# Reading the interface of a minibinder for a DUF3575 protein

The starting design is a 90-residue minibinder that lays its long first helix across a DUF3575 domain-containing protein from Bacteroidales. All structures and binding outcomes described here are computed predictions, and none comes from an experiment.

Target sequence: MTMVRTILLLVFACISMSSYSQSTGGGVYVFERAYDANGNETKDDGAHPQKIMVTVVSMFGCNASYLEYNHIVGMWPSAYSAMTFNHAGVNNGWHIFRLDLGMMGTNFLYVYRDYSRVRVAMSFYKGKFYQYRKFIEGEDINTIPTR

Starting binder sequence: PSKEEIEEMLNREEGLLFFQLQALPARILKLESLIKIAEKLDEKNGGNDPEIKQVIKEFKEEIAEIKEKKKEVSKLLAAVQKRKAEHAAQ

Here is the predicted structure of the unmutated complex.
């Protein structure tokens, strides 16, 4: 085993696997409120996951990892499948993270500066977005909506 | 279940599949970036490091697997969208 391979594997491991273990903030978030394209609260249509995991590696321009709970299987998918969003700016206390997939569209993740709230605006939500509140350790997970 | 409950369940299933269709190409882009980094490191070492070439091979194999998974997910999404259309017509 050469020094070059060792360095390469360590770099790839740090980039790929340590995002969740070395985050500066975030955690599990649970659905709170749906908004229409005009920013008004609207009836929940069920098109979003009931809970998500968001891990921020650095608030100052690194990235955020985003993972959806798979309610069909009843488990979190592998952390390997998490989507990585890049920091794109700040507006009114919201840190904006962006993932541009070209013809598949542009996705936005908004993380409030104190990590209390996340808003998810995927391209396929067609202007609607969903607000999540941070899950507090010790809450009764059985009282959280399953939709 | 009510008509509205069925619609919400179908919307959720569709959303899960849309997420997978977004995550798969995002993963491919990340792997392509890692391949470019690995290729540059191989060049610095003379262009024939078998361990780096094996890592590149593994990344390329994963990209091929992701492309096949994307086809499967696209098929499932079409099926859910068909079910949604049939339900809306009731």

Early in helix 1, binder Asn11, Arg12 and Leu16 meet the target loops around Gly46 and Ile72. In the middle, binder Phe18, Phe19, Gln22 and Ala23 face a largely hydrophobic patch that includes target Tyr66, Met83, Leu101 and Phe124. The far end of helix 1 and part of helix 2 lie against the target's N-terminal segment.

## Contacts along the two helices

Problem: What does R12F/L41V do, with a substitution toward each end of helix 1?

Solution: Predicted binding is far weaker. Binder Arg12 originally rests against target His71 and Arg147 and hydrogen-bonds to the backbones of Gly46 and Arg147, while binder Leu41 only grazes target Leu8. The mutant cannot be placed reliably. Losing arginine's polar contacts is a plausible cause, but the two substitutions are not separated.

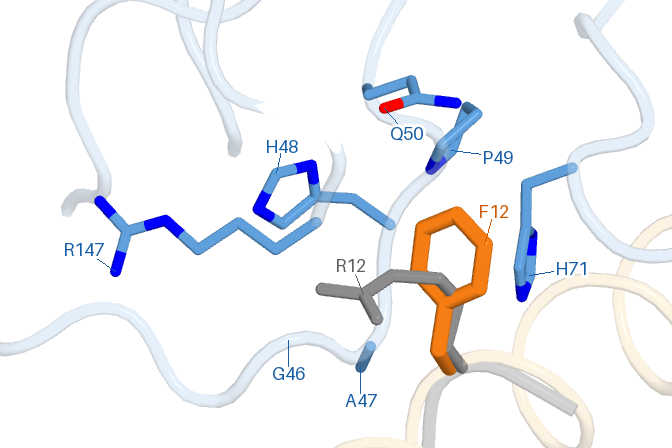
R12F overlaid on the earlier pose, with the old side chain gray, the new one orange and target residues, including Gly46, His71 and Arg147, blue. Only one of the repeated predictions is pictured each time, with dashes for its possible hydrogen bonds; the description keeps to bonds found in a majority of the models.

Problem: How does F19I fare in the middle of helix 1?

Solution: It comes out far behind in the prediction. Binder Phe19 nestles against target Tyr66, Glu68 and Met83, and with isoleucine no dependable binding mode emerges. Hydrophobicity alone seems insufficient here, perhaps because a short, branched side chain cannot cover the same surface as a flat ring.

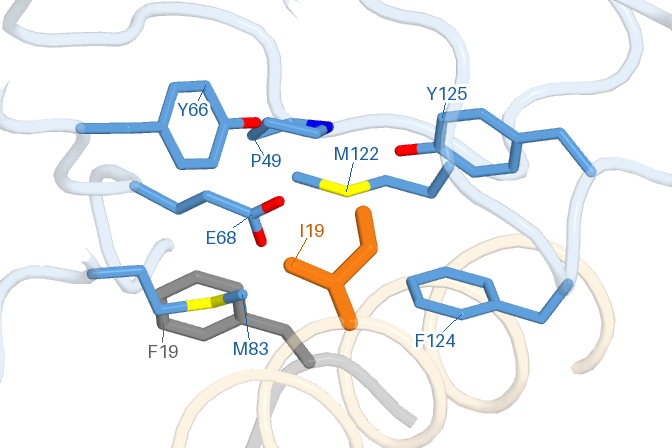
F19I overlaid on the earlier pose, near target Tyr66, Glu68 and Met83.

Problem: What follows from E51W in helix 2?

Solution: This substitution is expected to reduce affinity. Binder Glu51 touches target Met1 and hydrogen-bonds to Thr2. A bulky indole may suit that polar contact poorly, though the mutant's placement is too uncertain to tell. The start remains the working design.

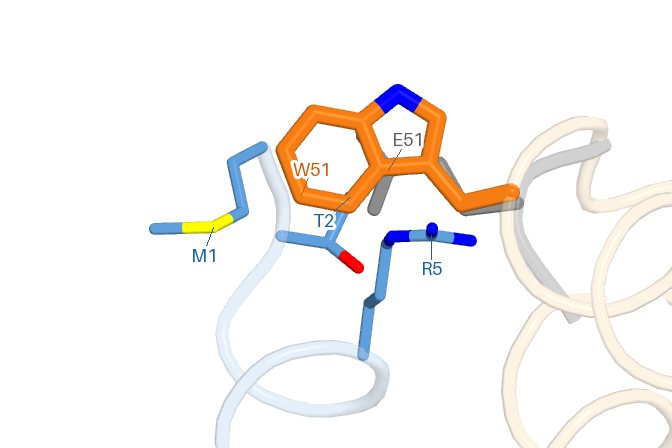
E51W overlaid on the earlier pose, near target Met1, Thr2 and Arg5.

## Beside target Met104

Problem: What happens with P25Q, within helix 1?

Solution: Predicted binding is much stronger, and this mutant becomes the working design. Binder Pro25 has no consistent partner, whereas Gln25 lies against target Met104. Binder Leu29 also gains contact with target Leu101, although binder Arg12 loses its hydrogen bond to the target Arg147 backbone. Proline lacks the amide hydrogen that a helix uses for bonding, so replacing it probably lets this stretch settle more evenly on the target.

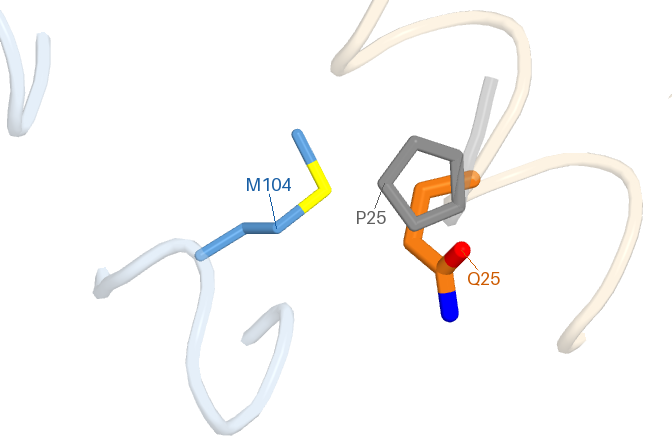
P25Q beside target Met104.

Problem: One turn away, what is the effect of L21Y?

Solution: The prediction is about level, so Leu21 stays. The binder's leucine only brushes target Met104, and tyrosine makes fuller contact with it. Extra contact evidently need not bring an advantage.

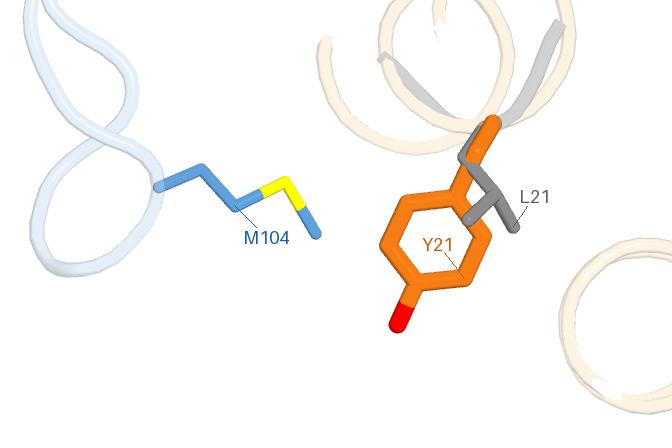
L21Y next to target Met104.

## The flanks of the interface

Problem: How does V55S, a polar substitution in helix 2, compare?

Solution: Expected affinity hardly moves, and Val55 is retained. Binder Val55 contacts target Arg5 and Leu8, while serine finds no lasting partner. A hydrogen bond from binder Lys30 to target Thr84 also disappears, suggesting that these contacts contribute little.

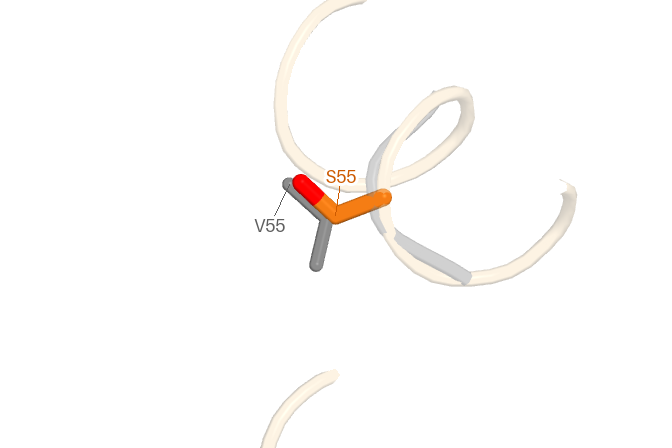
V55S with the old binder overlaid on the new pose and no target residue near enough to draw.

Problem: What does removing a charge with E13Q do?

Solution: Predicted binding is much the same, and the substitution is set aside. Binder Glu13 skims target Ile72, and Gln13 has no persistent contact, so the charge appears unimportant. The bond from binder Lys30 to target Thr84 is again lost.

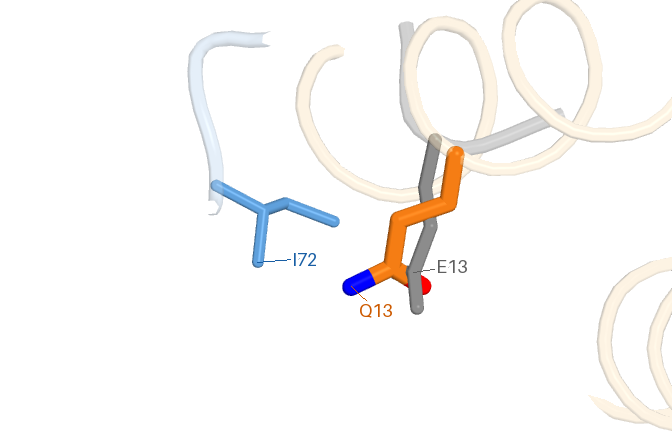
E13Q near target Ile72.

Problem: Where does L31Y place against the working design?

Solution: The two roughly tie in the prediction, and Leu31 remains. Binder Tyr31 leans on target Phe12, which leucine scarcely reaches, while binder Lys30 lets go of target Thr84. Pairing the aromatic rings brings no apparent net benefit.

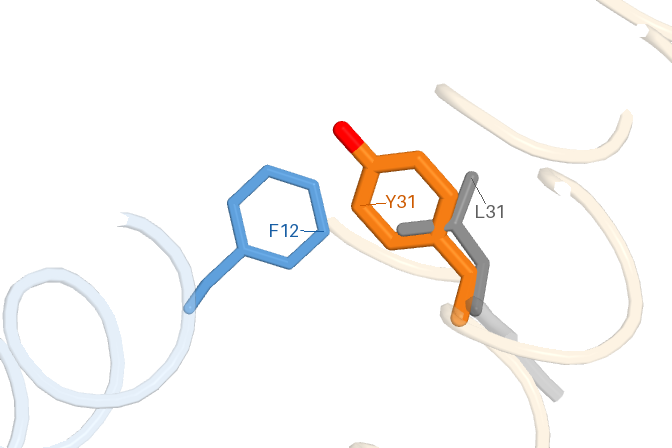
L31Y beside target Phe12.

## The central patch and its surroundings

Problem: What comes of E8K/Q22F, a charge reversal together with a new ring?

Solution: The pair is expected to enhance affinity, and both join the working design. Binder Glu8 has only glancing contact with target Asp44, Asp45 and Gly46. Lys8 settles against them, forms a salt bridge with Asp44 and hydrogen-bonds to the target Arg147 backbone.

Binder Phe22 gives up glutamine's hydrogen bonds to target Asn107, Ser123 and the Met104 backbone, and sits among Leu101, Met104, Asn107 and Phe124. Loop contacts made by binder Arg12, Glu13 and Leu16 also shift. Better charge matching and hydrophobic burial are both plausible, and neither substitution can take sole credit.

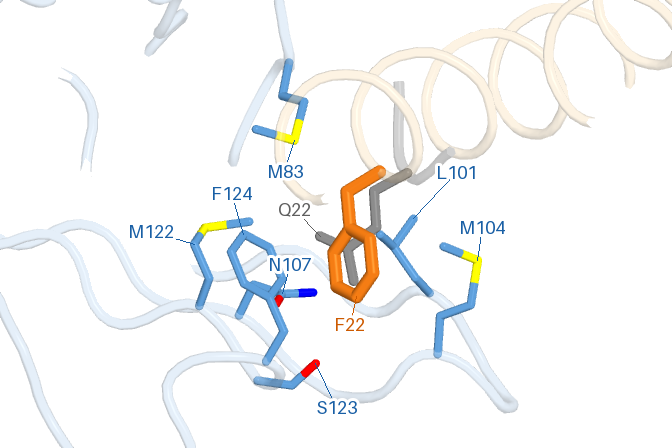
Q22F among target Leu101, Met104, Asn107, Ser123 and Phe124.

Problem: What does A38L do farther along helix 1?

Solution: It leaves predicted binding about unchanged and is not kept. Binder Ala38 now has no regular partner, and leucine just reaches target Leu8 and Val11. Neighboring binder residues gain contacts with target Ile7 and Val11, but others lapse, including a hydrogen bond from binder Gln20 to target Tyr66. These changes may offset each other.

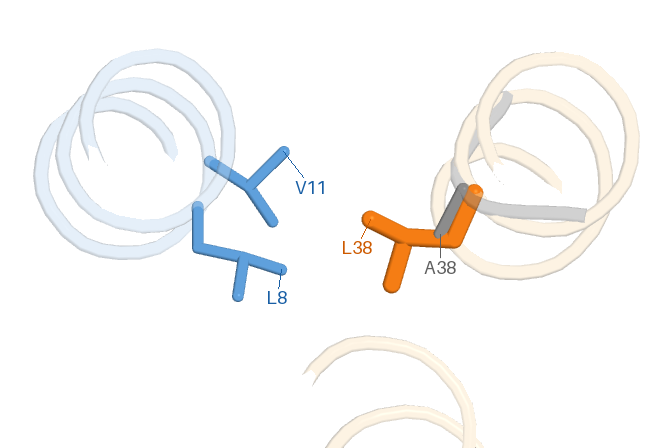
A38L near target Leu8 and Val11.

Problem: How does the central patch respond to F22V?

Solution: The mutant comes out behind in the prediction, so Phe22 stays. Binder Val22 keeps target Leu101 and Phe124 and picks up Met83 and Met122, but loses Met104 and Asn107. Binder Leu21 also parts from target Met104. The larger ring probably fills this site better, although that does not reveal its share in the earlier pair.

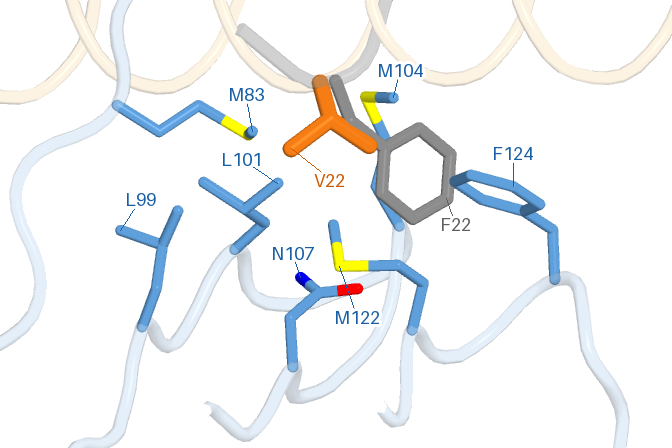
F22V among target Met83, Leu101, Met104, Asn107, Met122 and Phe124.

## Along the target's N-terminal segment

Problem: What is the result of shortening a side chain with K30A?

Solution: No real change in affinity is expected, and Lys30 is retained. In the working design this lysine makes only faint contact with target Ile15 and Thr84, so there is probably little to lose. Alanine has no stable contact, and nearby binder Arg27 picks up target Phe12.

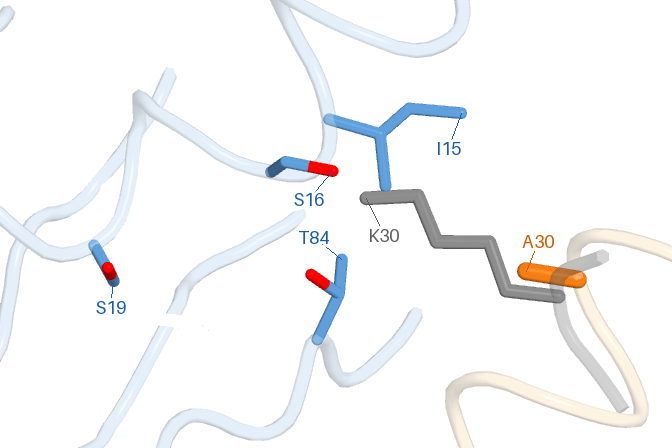
K30A with target Ile15, Ser16, Ser19 and Thr84.

Problem: How does the larger ring of F59W fare in helix 2?

Solution: It runs about even in the prediction and is not adopted. Both rings rest on target Phe12, and tryptophan finds no additional partner, which may explain the tie.

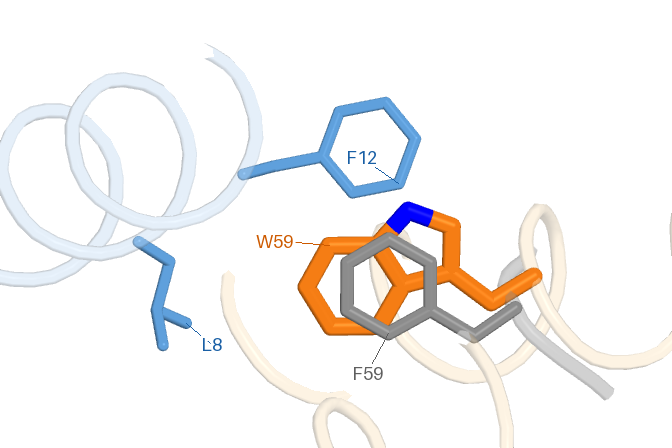
F59W near target Leu8 and Phe12.

Problem: What does N45F change at the end of helix 1?

Solution: Predicted binding stays similar, and Asn45 remains. Binder Asn45 grazes target Val4, whereas phenylalanine lies against Arg5 and Leu8. Binder Ile37 and Ala38 gain target Phe12 as helix 2 loses contacts with target Val4 and Arg5. The packing seems merely to be redistributed.

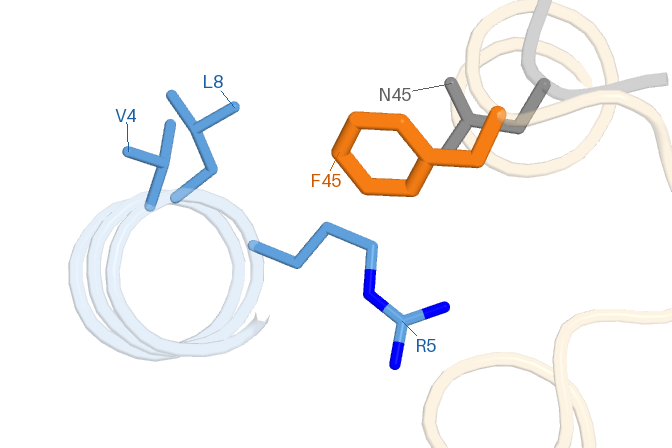
N45F with target Val4, Arg5 and Leu8.

## The target's loops and chain ends

Problem: What happens with L17Y, opposite target Ile72?

Solution: This mutant comes out ahead in the prediction and becomes the working design. Both side chains touch target Ile72, so the direct contact does not explain the gain. Binder Arg12 gains a backbone hydrogen bond with target Gly46 and contact with His71, and binder Leu16 gains target Asn70, while some contacts with target Pro49 and Arg147 go. Tyrosine may seat the helix differently against these loops.

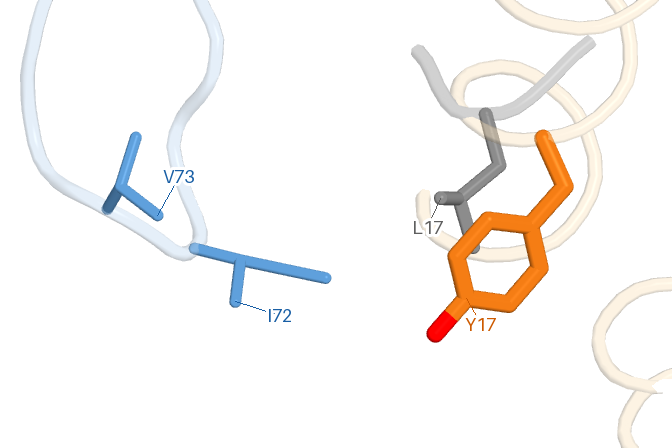
L17Y beside target Ile72 and Val73.

Problem: How does N45W compare in this setting?

Solution: Expected affinity is essentially unchanged, and the substitution is dropped. Binder Asn45 now lacks a consistent contact, while tryptophan reaches target Val4 and Ile7. Binder Lys8 loses contact with target Gly46. As with phenylalanine, a ring here seems to add little.

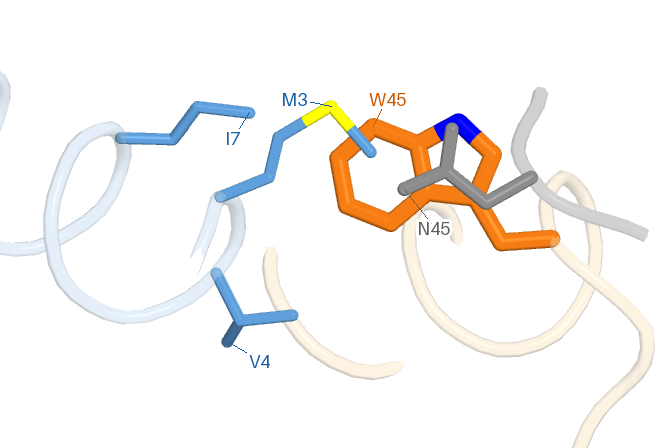
N45W near target Met3, Val4 and Ile7.

Problem: What does R12T/E51Y do, with a substitution in each helix?

Solution: It is expected to reduce affinity sharply, and neither substitution is kept. Binder Arg12 forms a salt bridge with target Glu68, bonds to the Gly46 and Ala47 backbones, and lies against His48, Pro49, His71 and Arg147. Binder Glu51 hydrogen-bonds to the target Met1 backbone. The mutant has no trustworthy pose. Threonine lacks arginine's reach and charge, but E51W alone also weakens predicted binding, so either position could be responsible.

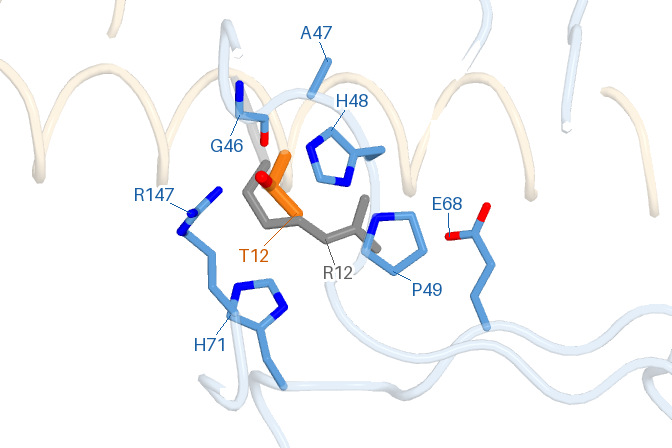
R12T overlaid on the earlier pose, near target Gly46, Ala47, Glu68, His71 and Arg147.

## What this target wants from a binder

The best design overall carries E8K/L17Y/Q22F/P25Q. Its interface is modelled with confidence, and its predicted binding is far stronger than that of the start.

Final binder sequence: PSKEEIEKMLNREEGLYFFQLFALQARILKLESLIKIAEKLDEKNGGNDPEIKQVIKEFKEEIAEIKEKKKEVSKLLAAVQKRKAEHAAQ

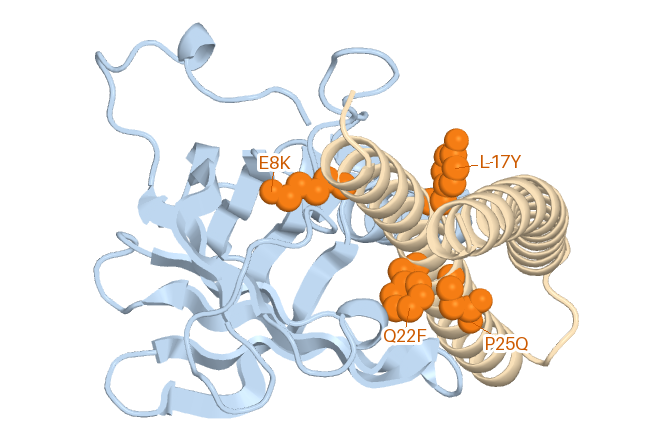
The whole final complex, with the target pale blue, the binder pale orange and the side chains that differ from the start as orange spheres.

The predictions favor an interface carried by helix 1. At its center they prefer phenylalanine to isoleucine at binder position 19, against target Tyr66 and Met83, and to valine at position 22, against target Leu101, Met104 and Phe124. They favor glutamine over proline at binder position 25, beside target Met104, and tyrosine over leucine at position 17, beside target Ile72.

Near the loops, the predictions appear to favor long, positively charged side chains, with binder Lys8 by target Asp44 and binder Arg12 by target Glu68. Both preferences rest on paired substitutions and are less certain.

Added bulk along the target's N-terminal segment brings no predicted gain, and binder position 51 does better with glutamate than with tryptophan. The main things to avoid are proline in the middle of helix 1, small branched residues in place of the central rings and, probably, the loss of Arg12.